Target, mycothiol acetyltransferase from the Terrabacteria group (possibly a single domain): MASLPLRPARVTDPAEVECLYDICLRTGADGGDATARYRDPRLLGEVYLGAYLALEPDLAFVVDDGTGAVGYVIGTADTREFEARSEREWWPALRERYPLDSFPEGSEDHGLVAQIHSRGPAEQAVVDLYPAHLHVDLLPQAQGGGNGRRLLETLFDALRERGVPGVHLGVSETNASAIGFYEHLGFERLAVPQGYVLGLKL

Starting nanobody, numbered sequentially along the chain: QVQLQESGGGLVQAGGSLRLSCAASGSIFSIYAMGWYRQAPGKEREFVAAILRSGYADYADSVKGRFTISRDNAKNTVYLQMNSLKPEDTAVYYCAVIKLRGPIKVYWGQGTQVTVSS

Computed backbone of the complex, before any changes:
């Protein structure tokens, strides 16, 4: 795979936002296509993507293969501030749109709706040292060619320009490929009560 | 369901200015973006400018430096200040509101005519 053109996300363009929601869905099964798992194809992006586009547009970057965005990185420079803004400006409308009984218990959709209604804040010990956090997703055609690394390094540079001392991310503990990738970039595992969280000093 | 009230169009000489406004009402708390598109006779509707709730704004190249978009979040109103108008700016201007609610939904105003005479 070739190194693809990298650019800021066009967060005011509805077609690009739709494209990014589609990338989120088609990479939402530990990097694989989650389309068959969800009845509502937008729900995954509502939980993991939309708030970043709306509230942190200057930290959204894409790789574009000439047909549109095929991978993205998003994040925030200040996780606590972002969590507070999201509780004011993002989550209330989704809770109204998706009552807890919107989908059958045991469905993948129900799991996401439960997260909408019960937000777990990031661990204070993590955000004290790594106040920023990120998500990165690439379609199969964008994988390779160093595109994931290039997206992350672009975000790191933007965070460094803001004086941010560290960034963290969550990853599935069973995703050995992703964990290896992040560790190669210098991320280290952080001690947390639940989940698998990696951090990088900037 | 979002209701849009547009105003400010009209006839103006080249080099002149107009200010468009569009007030959104109804289900307004999840509005992602507000903006303006335009459509000249025989042409497709084209992007002019858009602004996020945060104040982050984007412009088409053809209007950069001449048009300024702004919003009043308390009134849920978007404004387009159009300066140094050219005959090429003649079009119907449509207010657009973008909501991320189920599929992405774009709500359109009825449009307001802007005519720039030579």

Nothing here was measured experimentally; all structures and binding effects are computational predictions.

## L52Y

Binder Leu52, in CDR2, rests against target Thr12 and Pro57. With L52Y, the binder is predicted to bind far less avidly, so the starting sequence remains the working design. The variant has no reliable docked position, suggesting that tyrosine is too bulky here.

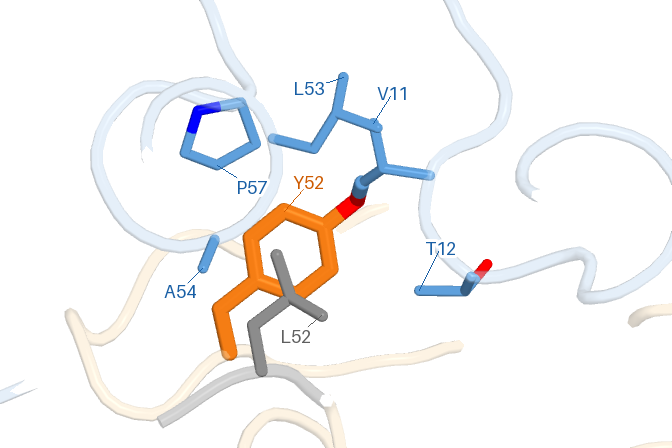
L52Y near target Thr12 and Pro57, with the old side chain gray, the new one orange and target residues blue. Dashes in these pictures mark polar contacts in a single prediction; some don't hold up in repeat predictions, and the text doesn't count them.

## G102R

Binder Gly102, in CDR3, makes a backbone hydrogen bond to target Arg42. In a word, the prediction for G102R is worse. The arginine forms a salt bridge with target Glu18 and touches Pro41, while the bond to Arg42 shifts to binder Arg101. Placing a positive charge near target Arg42 and Arg97 may cost more than the bridge returns.

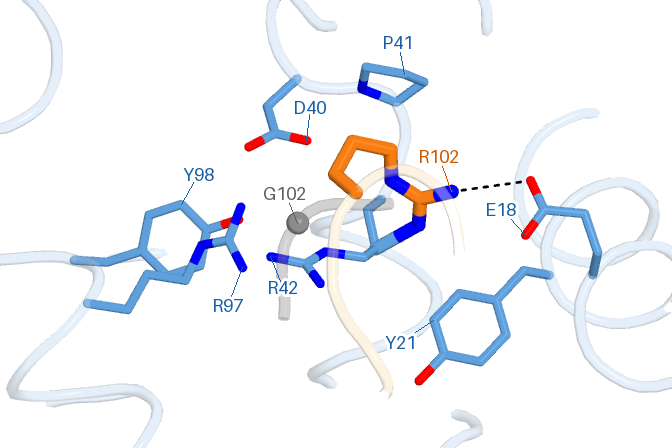
G102R with target Glu18, Pro41, Arg42 and Arg97.

## G102E

G102E replaces the same Arg42-bonded glycine with an acid. Computed binding is on par with the working design, which is retained. Glutamate lies against target Pro41 and Arg42, and binder Arg101 again takes over the backbone bond. A side chain evidently fits, so arginine's charge or length is the likelier problem.

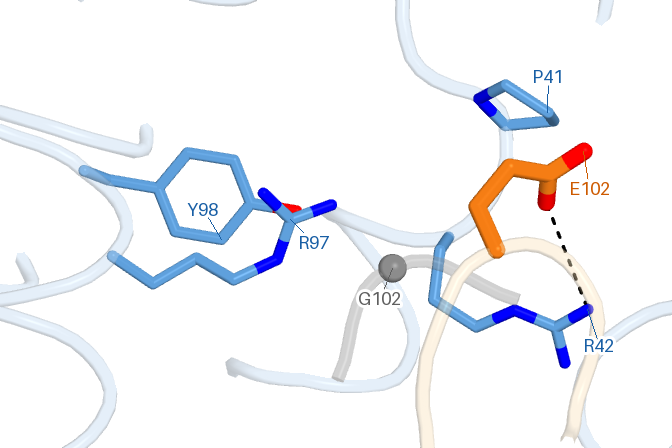
G102E with target Pro41, Arg42 and Arg97.

## Y32H

Binder Tyr32, in CDR1, has no persistent contact with the target in this design. With Y32H, the binder is expected to bind much as before, and the substitution is not kept. Histidine makes no lasting contact either.

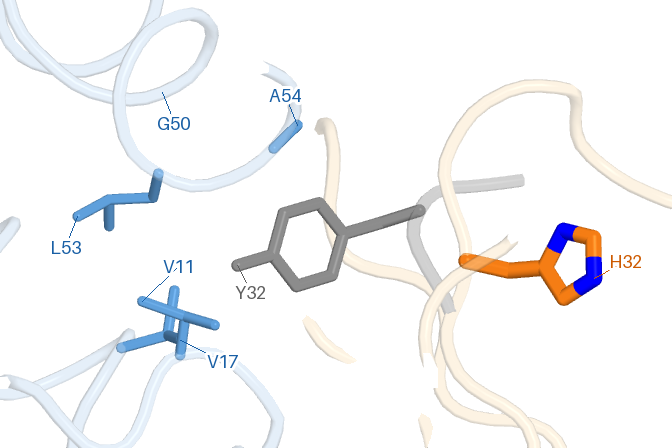
Y32H with target Val11, Val17, Leu53 and Ala54.

## D58L

Binder Asp58, in CDR2, touches target Thr12 and hydrogen-bonds to it. The predicted verdict on D58L is far worse. No dependable complex emerges, perhaps because leucine's bulkier, nonpolar end fits poorly against the threonine.

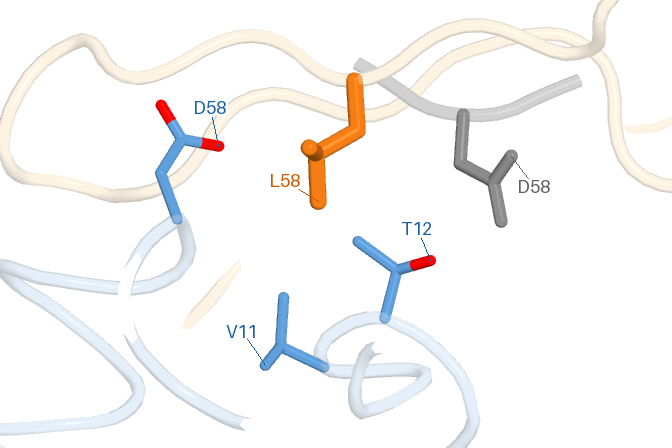
D58L with target Val11, Thr12 and Asp58.

## L52W/V106L

This variant enlarges binder Leu52, which meets target Thr12 and Pro57, and CDR3 Val106, which meets target Pro14. Its modelled binding is far weaker than the working design's, and its placement is uncertain. Tryptophan may crowd the site as tyrosine seems to, but the two substitutions cannot be judged separately.

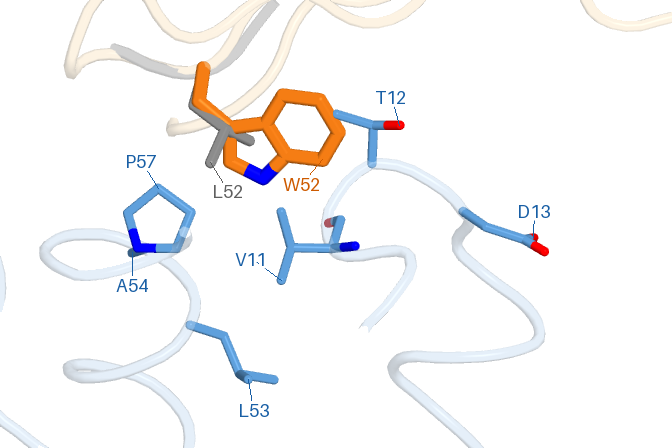
L52W, with the variant laid onto the earlier design's pose, near target Thr12, Ala54 and Pro57.

## F29S

Binder Phe29, in CDR1, makes no sustained contact with the target. With F29S, the binder is predicted to bind more avidly, and this becomes the working design. Serine also stays clear of the target, but binder Leu100 now reaches target Val17. The effect is presumably indirect, possibly through the way the loops settle.

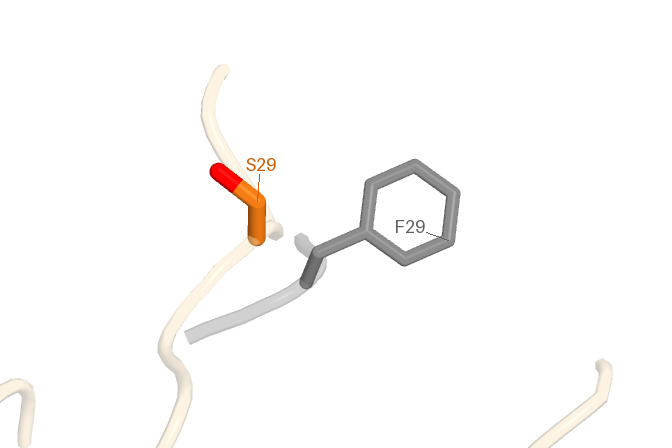
F29S, with no target residue close enough to be drawn.

## P103G

Binder Pro103, in CDR3, only grazes target Arg42. P103G is computed to be neutral and is not carried forward. Glycine grazes the same residue, while binder Leu100 gains contact with target Tyr21 and Trp90. Extra loop flexibility may offset that added packing.

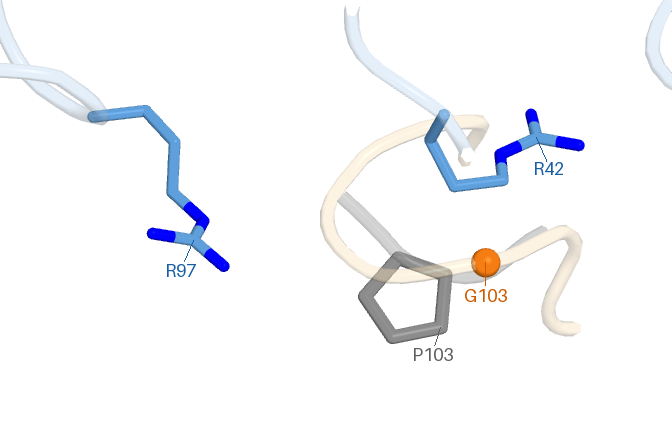
P103G with target Arg42 and Arg97.

## I104Y

Binder Ile104, in CDR3, nestles against target Pro14, Val17, Glu18 and Arg42. Predicted binding of I104Y falls far below that of the working design. Tyrosine keeps Pro14 and Glu18 but loses Val17 and Arg42. Its long, flat ring probably cannot follow this helical surface as a compact, branched side chain does.

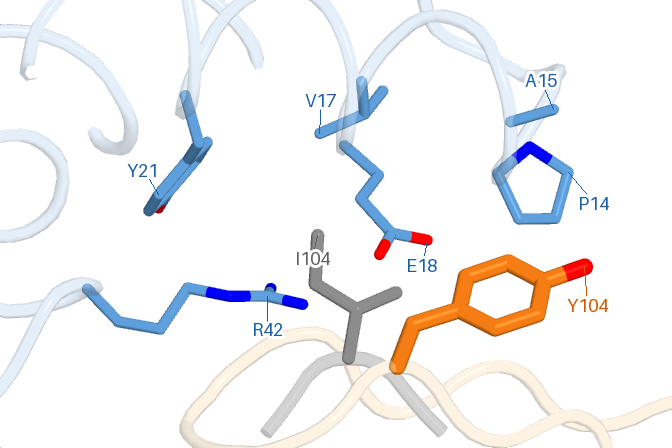
I104Y with target Pro14, Val17, Glu18 and Arg42.

## L100F

Binder Leu100, in CDR3, sits against target Val17. With L100F, the binder is expected to bind less avidly, so leucine stays. Phenylalanine touches target Tyr21, Gly50 and Trp90 as well as Val17. These broader contacts do not explain the loss, though the rigid ring might strain the fit.

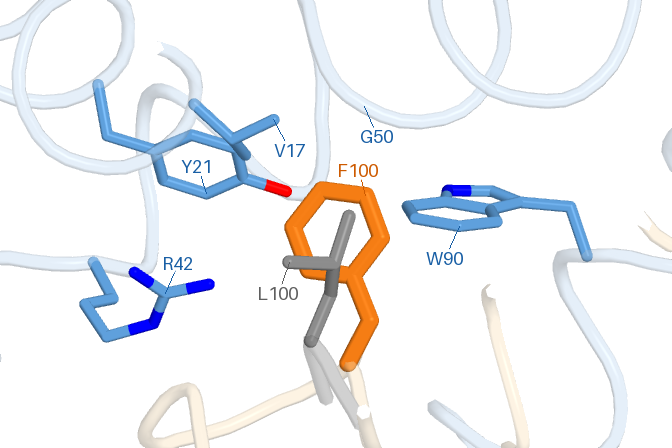
L100F with target Val17, Tyr21, Gly50 and Trp90.

## L52F

In the working design, binder Leu52 contacts target Ala54 and Pro57. The prediction for L52F comes out far worse, with no trustworthy binding arrangement. Phenylalanine lacks tyrosine's hydroxyl yet fares similarly, which points to the ring itself as the obstacle.

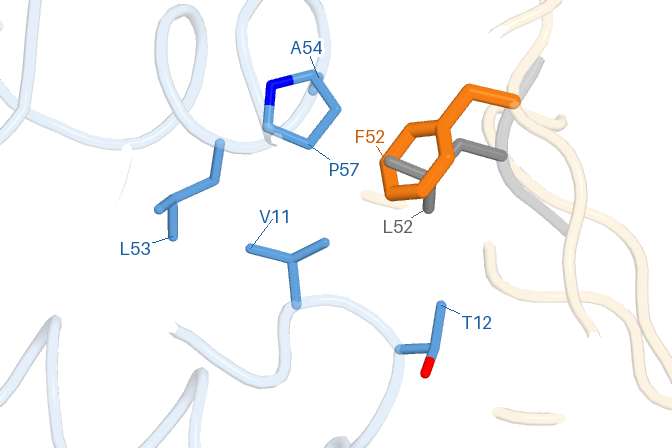
L52F with target Thr12, Ala54 and Pro57.

## D58G

D58G removes the binder side chain that touches and hydrogen-bonds to target Thr12. Computed binding is stronger than the working design's, and D58G joins F29S. Glycine merely brushes Thr12, but binder Leu100 gains target Trp90, and binder Arg101 gains a backbone hydrogen bond to target Glu46. The Thr12 bond thus appears dispensable. Together with D58L, this suggests that free space here helps the binder seat itself.

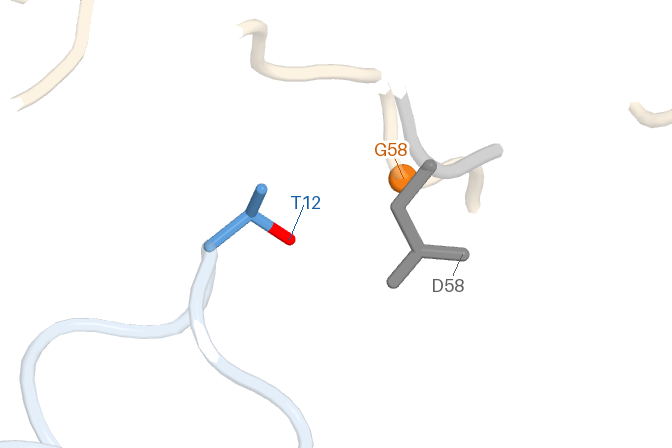
D58G beside target Thr12.

## S54T/R101I

Binder Ser54, in CDR2, lightly touches target Ala54 and Pro57. Binder Arg101, in CDR3, lies along target Trp90, Ala93 and Leu94, hydrogen-bonds to the backbone of Glu89 and Trp90, and bonds through its own backbone to Glu46. With S54T/R101I, the binder is predicted to bind more avidly, and both enter the working design.

Thr54 meets target Leu55. Ile101 gives up the hydrogen bonds but covers target Trp90, Ala93, Leu94 and Arg97. Elsewhere, binder Leu52 gains target Val11, binder Leu100 gains target Tyr21 and a backbone bond to Arg42, and binder Val106 loosens from target Pro14. Isoleucine plausibly suits the largely nonpolar helix face, and threonine's methyl suits Leu55, but neither can be credited alone.

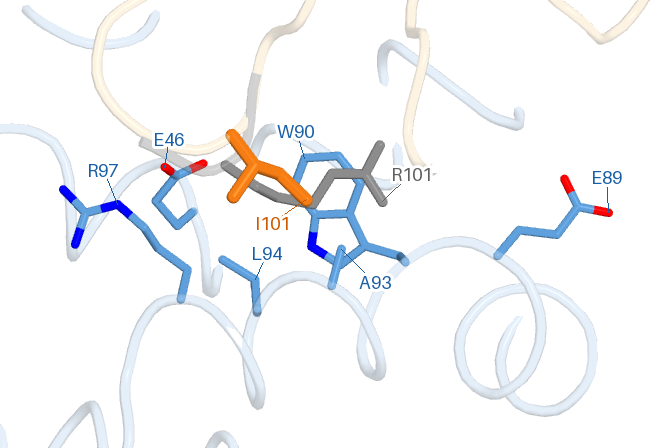
R101I with target Trp90, Ala93, Leu94 and Arg97.

## P103L/V106A

Binder Pro103 skims target Arg42 and Arg97, and binder Val106 skims target Pro14. In a word, the forecast for P103L/V106A is worse, and neither is kept. Leu103 only brushes Arg42, Ala106 has no lasting contact, and binder Tyr32 loses the packing it now has against target Val11. Either substitution could be responsible, perhaps by shifting CDR3.

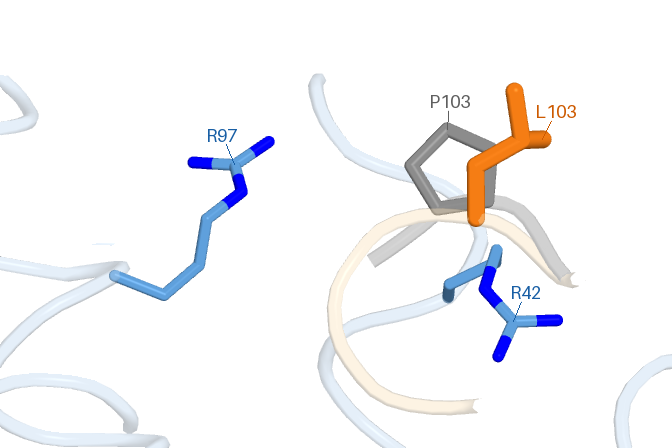
P103L with target Arg42 and Arg97.

## Y56K/L100Y

Binder Tyr56, in CDR2, covers target Val11, Thr12, Pro57 and Asp58. Binder Leu100 contacts target Val17, Tyr21 and Trp90, with a backbone bond to Arg42. Modelled binding of Y56K/L100Y is far weaker than that of the working design.

Lys56 forms a salt bridge with target Asp58 but leaves Val11 and Thr12. Tyr100 hydrogen-bonds to the target's Val11 backbone and leaves Tyr21 and Trp90. Binder Tyr32 moves from target Val11 and Leu53 to Glu89 and Trp90. The new polar bonds probably fail to repay the disrupted packing, although each substitution's share is unknown.

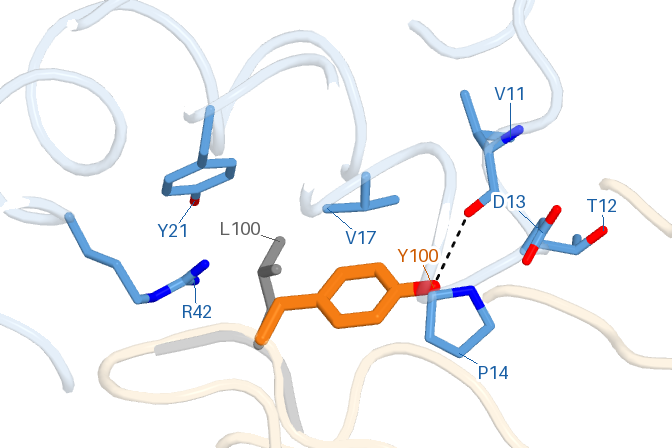
L100Y with target Val11, Val17, Tyr21 and Arg42.

## L52G

Binder Leu52 now fills the space among target Val11, Thr12, Ala54 and Pro57. With L52G, the binder is expected to bind less avidly, so leucine is retained. Glycine scarcely reaches Thr12, and binder Thr54 picks up target Pro57. Emptying this site likely sacrifices useful packing, though it costs less than inserting a ring.

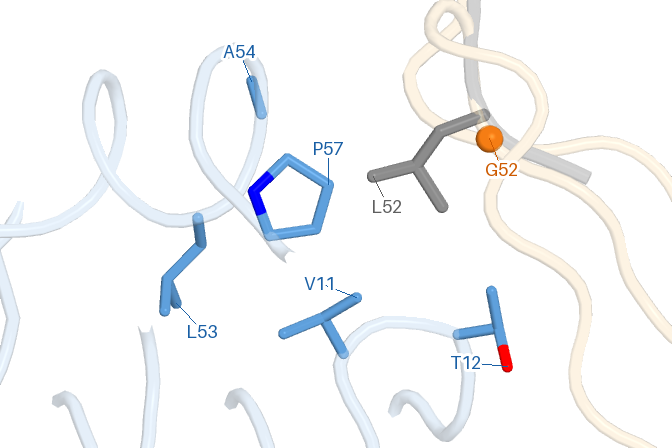
L52G with target Val11, Thr12, Ala54 and Pro57.

## Overall design

The best design carries F29S/S54T/D58G/R101I. It is predicted to bind far better than the starting nanobody, with a confidently modelled interface.

Final sequence: QVQLQESGGGLVQAGGSLRLSCAASGSISSIYAMGWYRQAPGKEREFVAAILRTGYAGYADSVKGRFTISRDNAKNTVYLQMNSLKPEDTAVYYCAVIKLIGPIKVYWGQGTQVTVSS

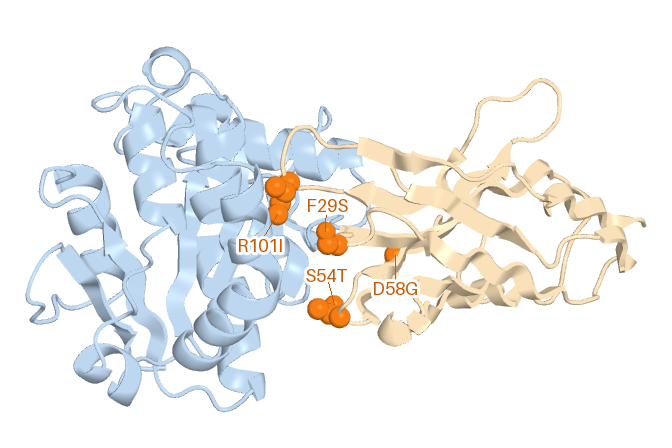
The final complex, with the target pale blue, the binder pale orange and side chains that differ from the start as orange spheres.

## What the target wants

The predictions favor close, mostly nonpolar packing. Around target Val11, Thr12 and Pro57, they favor a medium aliphatic side chain at binder position 52, flanked by Tyr56, with glycine at 58. Binder Thr54 meets target Leu55, and binder Arg53 pairs with target Glu89. Binder Tyr32, replaceable by histidine early on, ends up bonded to the target's Val11 backbone and against Val17, Leu53 and Ala54. Away from the interface, serine is preferred to phenylalanine at binder position 29.

In CDR3, branched aliphatic residues carry the interface: Ile98 against target Pro14, Leu100 against Val17, Tyr21 and Trp90, Ile101 along the Trp90 helix, and Ile104 against Val17 and Glu18. The backbones of binder Leu100 and Gly102 add hydrogen bonds to target Arg42, with Gly102 also bonding to Glu46.

The predictions argue against aromatic rings at binder positions 52, 100 and 104, glycine at 52, leucine at 58 and arginine at 102. An added salt bridge or a wider contact patch does not by itself improve predicted binding.